Q: The target is the nucleotidyltransferase domain-containing protein from Desulfofervidus auxilii.

Target sequence: MKQPKEYLPSVRIRFLDRGKILRELKELSLTLKKERQDVISIILFGSLAKGNYTGGSDADIIIIVKHSKKDLVERIFEFRKYFLNCSIPVDVLVYTEEEIKKMQHEGFIDSVMKEGVNLTCL

Starting nanobody sequence: QVQLVESGGGSVQAGGSLRLSCAASGNTNSIDFAGWFRQAPGKEREGVAALVPKQGRTYYADSVKGRFTVSLDNAKNTVYLQMNSLKPEDTALYYCAAELSSSKGSSDPSSGDLYWGQGTQVTVSA

Co-folded model of the target and the binder:
Amino acid sequence: MKQPKEYLPSVRIRFLDRGKILRELKELSLTLKKERQDVISIILFGSLAKGNYTGGSDADIIIIVKHSKKDLVERIFEFRKYFLNCSIPVDVLVYTEEEIKKMQHEGFIDSVMKEGVNLTCL
Amino acid sequence: QVQLVESGGGSVQAGGSLRLSCAASGNTNSIDFAGWFRQAPGKEREGVAALVPKQGRTYYADSVKGRFTVSLDNAKNTVYLQMNSLKPEDTALYYCAAELSSSKGSSDPSSGDLYWGQGTQVTVSA
């Protein structure tokens, strides 16, 4: 028996051109950094960063900011708009430098820092 | 004109449950983002839960994770917040916010309109 869904996923199955997506993400990231002086860096992580993505993969990014008084939900609301023009869905997390420093002993942040692609270099 | 109307607030005892609703009315397109926010007297507004339908993702503040659930009924264009195991510190005015798809297509996705409801009061007594 199938239960009704309360929302519809927007994920599509398709072949991804990683090089194109990386260029899109870099351009959007540089625009964000120009518009928001509090942004320090933007890092791609997850399957797209590692190269083990599928046609249905989203892009996963972490935005590191100098300071914020807002909680995680408000930060996602504030920053997700900068990535609406990417040709695939973008999942956005936002942390302060202090939060990143406190989380460096966690496997997740360690993996992001070691395996991630910094979108705001160059 | 698009309007968001919250309902379902009220008074409950600690440990109780409430379900908030946020109905979008008018000539509305699909919901691209929905969020619940709250503000207690003398405190700054805080985000409680968010839903991004295209990504199929939900987000929660740490203070409510495991107790609150956000959901969307596309047929009714209505966003819900199921609040379980309520605590006195959940007492606040709860607002919904939603960003709706533009009727002009995708040529300027940054022009999507953000709408706020007027709020519904939730009071949790010890």

A: All structures and binding outcomes here are computed predictions, with no experimental measurements behind them.

Q: Numbering sequentially along each chain, the first step is A50N in the binder's CDR2. What happens?

A: The starting design has no reliable placement on the target, so A50 has no contacts to describe. The replacement comes out behind in the prediction. The variant cannot be placed reliably either, which leaves the loss unexplained. The starting design remains the current lead.

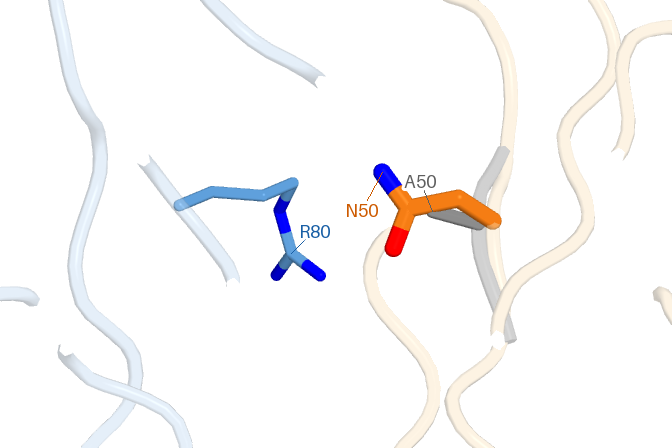
A50N near target R80, with the old binder laid onto the new pose, the old side chain gray, the new one orange and target residues blue. These views use one predicted model apiece and draw its polar contacts as dashes; the discussion ignores those that don't recur across predictions.

Q: What about E99I in CDR3?

A: The partners of E99 are likewise unknown, and the result is a predicted loss. Isoleucine trades a negative charge for a branched hydrocarbon, but without a trustworthy pose for either design, contacts cannot say why that matters.

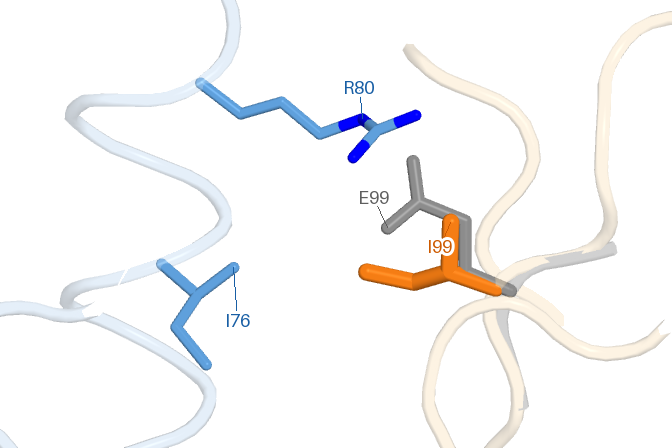
E99I with target I76 and R80, the old binder laid onto the new pose.

Q: How does V52Y in CDR2 fare?

A: V52 has no dependable contacts to start from. Tyrosine brings a predicted gain, and this design becomes the current lead. The binder now has a well-defined pose, with Y52 lying against target I76 and D91 and hydrogen bonding to the backbone of target V92. A broad ring tipped with a hydroxyl probably supplies an anchor that the smaller valine cannot.

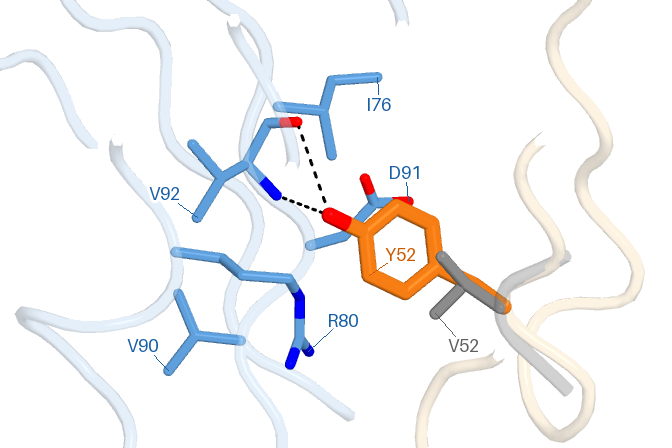
V52Y among target I76, R80, V90, D91 and V92.

Q: With Y52 carried forward, what does Y59E in CDR2 do?

A: Y59 rests on target L72, I76 and L93. Glutamate comes out far behind in the prediction, and the binder no longer settles into a clear pose. Those target residues form a hydrophobic patch, which likely suits an aromatic ring much better than a charge that is costly to bury.

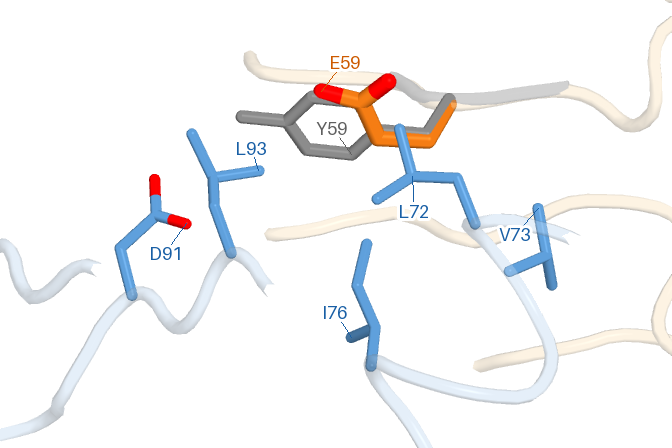
Y59E laid onto the earlier pose, with target L72, V73, I76, D91 and L93.

Q: And S110M in CDR3?

A: S110 makes no consistent contact with the target. The prediction is about level, so serine stays. Methionine does reach target N85, but the added contact apparently contributes little.

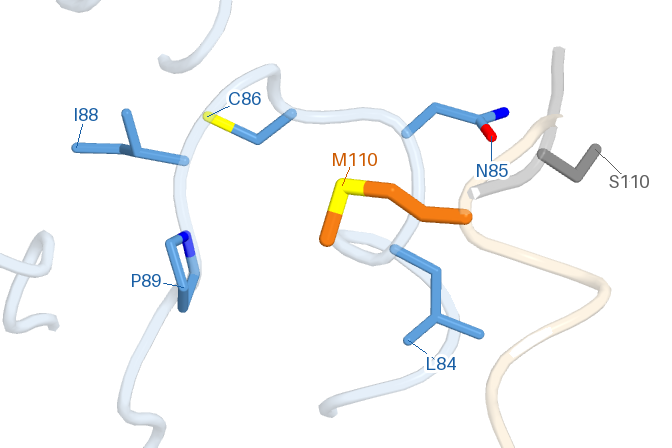
S110M beside target L84, N85, C86, I88 and P89.

Q: What happens next door, with P109T?

A: P109 only grazes target N85. The outcome is essentially unchanged, and the replacement is not kept. Threonine finds no lasting partner, suggesting that neither the light touch nor proline's rigidity matters much here.

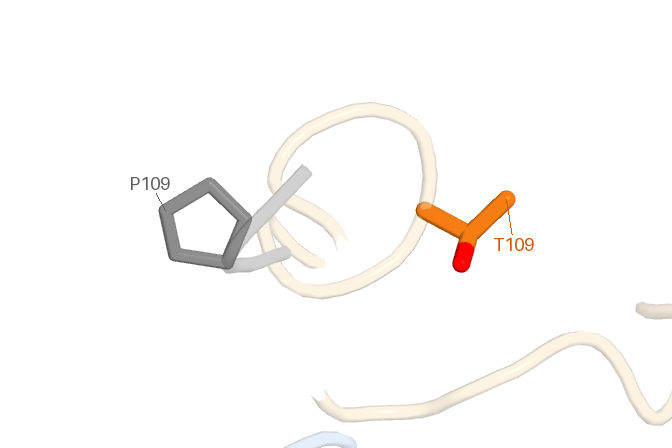
P109T, with no target residue close enough to be drawn.

Q: How about S110Q?

A: Again the starting point is a serine without a regular partner, and the variant roughly ties with the current lead. Glutamine does not engage the target either. Together with the methionine result, this points to a tolerant position outside the core of the interface.

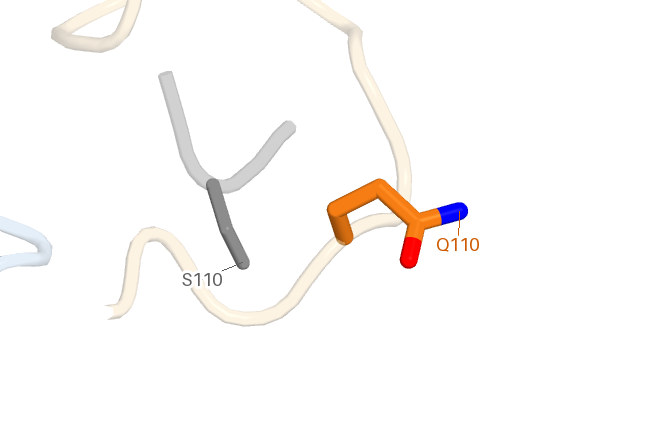
S110Q, with no target residue within drawing distance.

Q: What comes of D32Y+R57K, in CDR1 and CDR2?

A: D32 brushes target P89, while R57 forms salt bridges with target D60 and D91. The pair makes no appreciable difference in the prediction and is not carried forward. Y32 sits more fully against P89, and K57 keeps only a faint contact with D60. The effects could cancel, or both could be small.

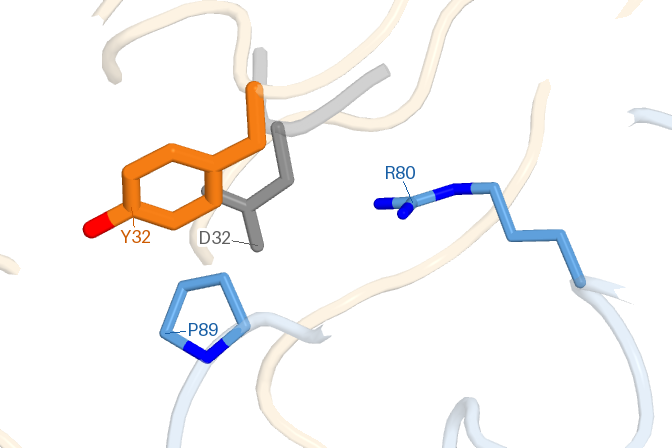
D32Y with target R80 and P89.

Q: What does R57L do?

A: It removes the arginine that pairs with target D60 and D91. The predicted loss is large, and no reliable pose remains. A plausible reason is that leucine puts a greasy group beside acidic side chains that prefer water or polar partners.

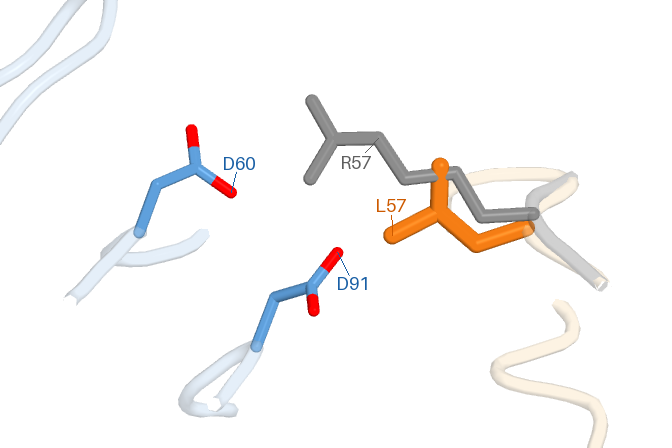
R57L laid onto the earlier pose, with target D60 and D91.

Q: And R57G+Y59R together?

A: R57 bridges to target D60 and D91, and Y59 covers target L72, I76 and L93. This variant falls far behind in the prediction, with no clear placement. Arginine at 59 may suit the hydrophobic patch as poorly as glutamate does, and glycine may loosen the loop, but their shares cannot be separated.

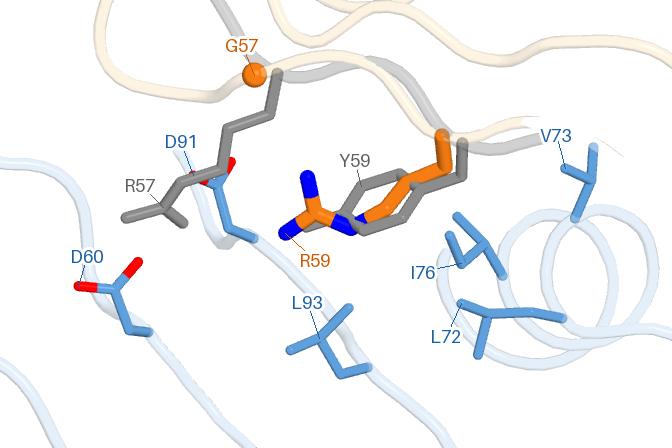
R57G+Y59R with target D60, L72, V73, I76, D91 and L93.

Q: What about S111A in CDR3?

A: S111 lightly touches target L84. The prediction hardly moves, and the current lead stands. Alanine makes the same glancing contact, so the serine hydroxyl seems to add little.

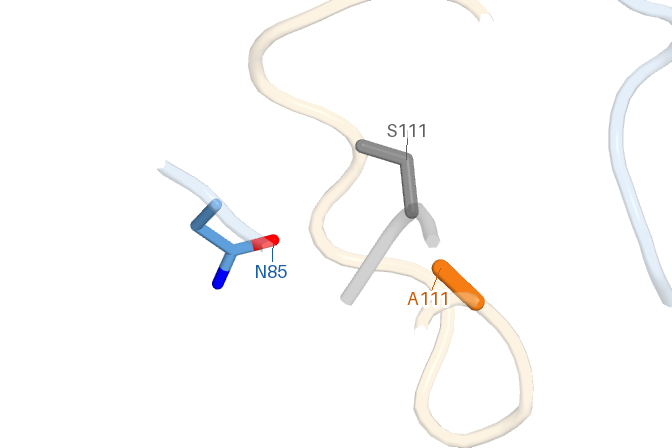
S111A near target N85.

Q: How does R57K behave alone?

A: The arginine's salt bridges to target D60 and D91 are again at stake. The result is about even, and R57 stays. Lysine holds no persistent contact with the target, so those bridges appear dispensable. The loss with leucine may therefore owe more to its hydrophobic character than to the missing bridges.

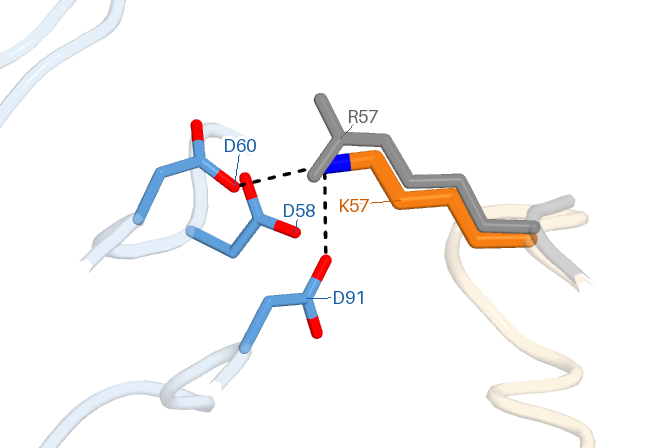
R57K with target D58, D60 and D91.

Q: What happens with K54R+R57N, both in CDR2?

A: K54 hydrogen bonds to the backbone of target G56 and forms a salt bridge with target D58, while R57 pairs with target D60 and D91. The combination comes out ahead in the prediction and becomes the current lead.

R54 keeps both of lysine's interactions and also lies against D58, whereas N57 has no stable target contact. Elsewhere, binder D32 settles onto target P89, and binder E46 is no longer close to the like charge of target D71. Arginine's broad, flat tip may fit the acidic loop better while asparagine keeps 57 polar, but neither replacement can be credited alone.

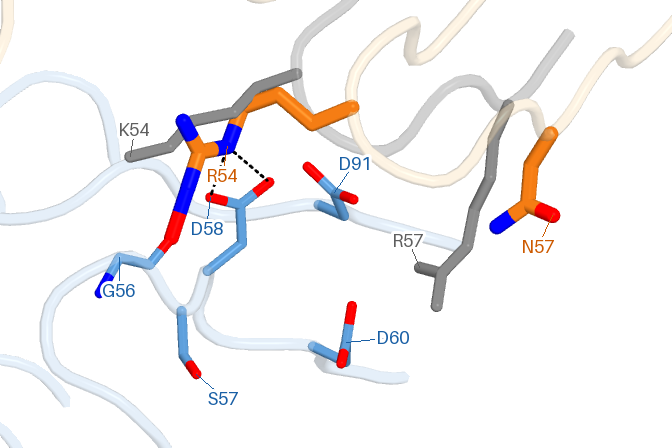
K54R+R57N with target G56, S57, D58, D60 and D91.

Q: On that design, what does Y52D do?

A: Y52 lies against target I76 and D91, with hydrogen bonds to target R80 and the backbone of target V92. Aspartate gives a predicted loss. It sits near the negative charges of target D58 and D91, and the pose shifts.

Binder F33 picks up target F77, and binder G47 makes a backbone hydrogen bond to target D71, but binder E46 also approaches that acid again. Binder D32 and A50 leave target P89 and V73, respectively, and binder R54 loses its bond to target G56. Charge repulsion and the missing ring probably both contribute.

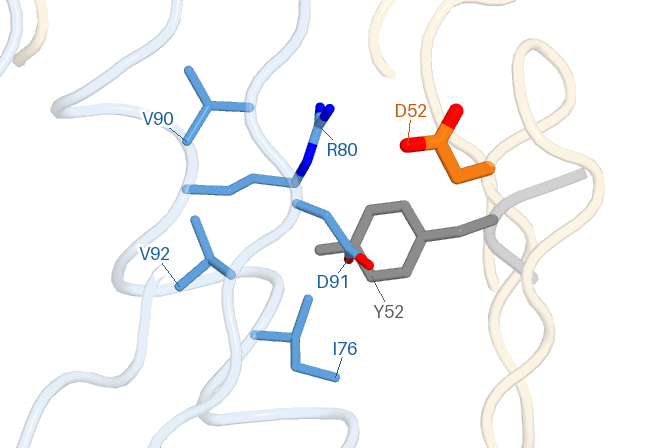
Y52D among target I76, R80, V90, D91 and V92.

Q: How does F33E in CDR1 fare?

A: F33 presses against target I76 and R80. The replacement brings a large predicted loss, and the pose becomes uncertain. Although glutamate could in principle pair with R80, this spot seems to need nonpolar surface against I76 and the arginine's long side chain.

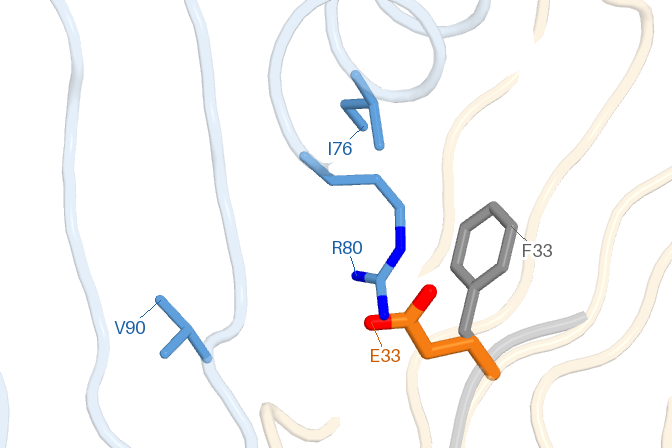
F33E laid onto the earlier pose, with target I76, R80 and V90.

Q: What about Y59T+L114I, in CDR2 and CDR3?

A: Y59 spans target L72, I76 and L93, and L114 leans on target F77. The pair comes out far behind in the prediction. T59 reaches only L72, while I114 still meets F77.

Binder F33 and A97 gain contact with F77, and the binder's G47 backbone bonds to target D71. Meanwhile, binder D32, Q55 and W116 lose target P89, D60 and F77, respectively. Reduced coverage of the hydrophobic patch is the likeliest cause, in keeping with Y59E, though L114I may contribute.

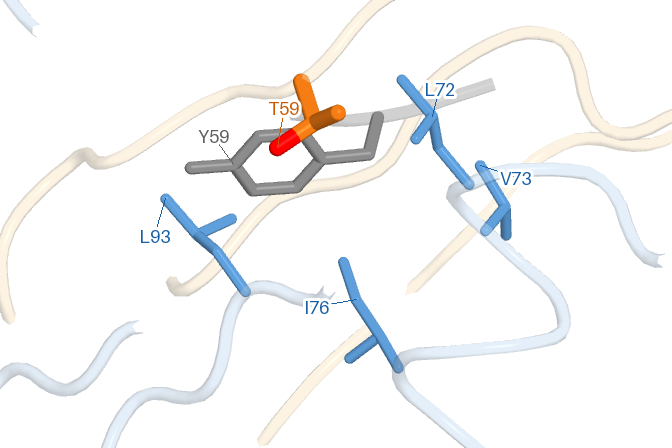
Y59T with target L72, V73, I76 and L93.

Q: And E99M in CDR3?

A: In the current lead, E99 forms a salt bridge with target R80. The outcome is a predicted loss. Methionine gives up that bridge and rests on target F77 instead.

Binder F33, G47 and R54 gain contacts with target F77, D71 and P89, respectively, while binder D32, Q55 and W116 lose theirs with target P89, D60 and F77. The new packing apparently cannot make up for the charge pair. E99I points the same way, although it has no reliable pose to interpret.

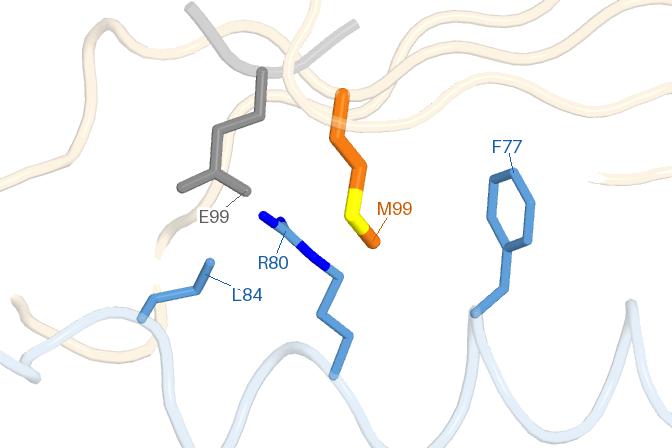
E99M with target F77, R80 and L84.

Q: What does F33L do?

A: Here too the phenylalanine starts against target I76 and R80. Leucine comes out far ahead in the prediction and is kept. It holds both contacts and adds target F77.

Binder F37 now meets target V73, the binder's G47 backbone bonds to target D71, and binder R54 reaches target P89. Binder D32 and W116 let go of P89 and F77, respectively. A smaller, still hydrophobic side chain may let the binder sit more snugly on the target helix. Several of these shifts also appear in losing variants, so contacts alone do not explain the size of the gain.

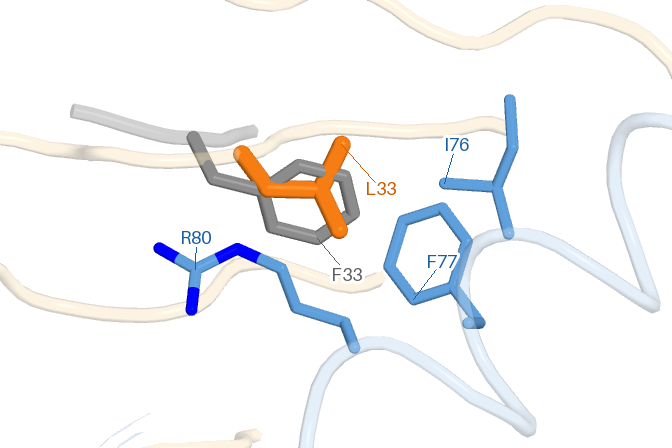
F33L with target I76, F77 and R80.

Q: Which design is best overall?

A: The one carrying F33L+V52Y+K54R+R57N. It shows a large predicted gain over the start and has a confidently modelled interface.

Final sequence: QVQLVESGGGSVQAGGSLRLSCAASGNTNSIDLAGWFRQAPGKEREGVAALYPRQGNTYYADSVKGRFTVSLDNAKNTVYLQMNSLKPEDTALYYCAAELSSSKGSSDPSSGDLYWGQGTQVTVSA

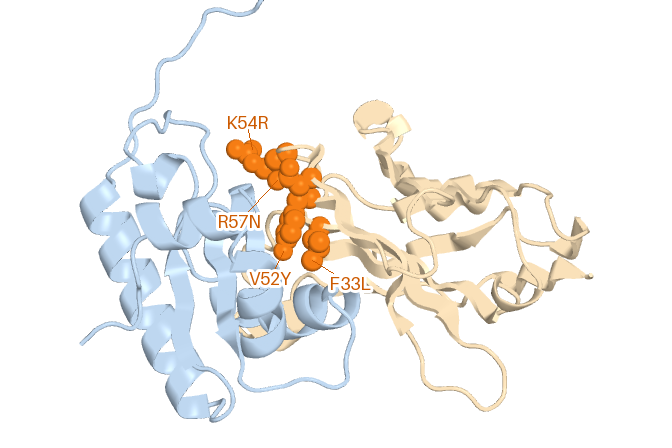
The whole final complex, with the target pale blue, the binder pale orange and the side chains that differ from the start as orange spheres.

Q: So what does this target want from a binder?

A: The predictions favor hydrophobic coverage of the target helix bearing L72, V73, I76 and F77, along with nearby strand residues. On the binder, that means leucine at 33, tyrosine at 59, and a tyrosine at 52 that also hydrogen bonds to the target's V92 backbone. Binder F37, A50, A97 and L114 complete the modelled packing.

Around that core, they favor complementary charges, with binder E99 against target R80 and binder R54 against target D58, though the gain with R54 is seen only alongside N57. Binder R45 pairs with target E74, and binder G47 and Q55 hydrogen bond to target D71 and D60, but no step tests those positions. Binder position 57 appears to need polarity more than a salt bridge, and the replacements at 109 to 111 make little difference.

The predictions disfavor acidic side chains at binder positions 33, 52 and 59, hydrophobic ones at 57 and 99, and probably a side chain at 59 too small to cover the target's hydrophobic patch.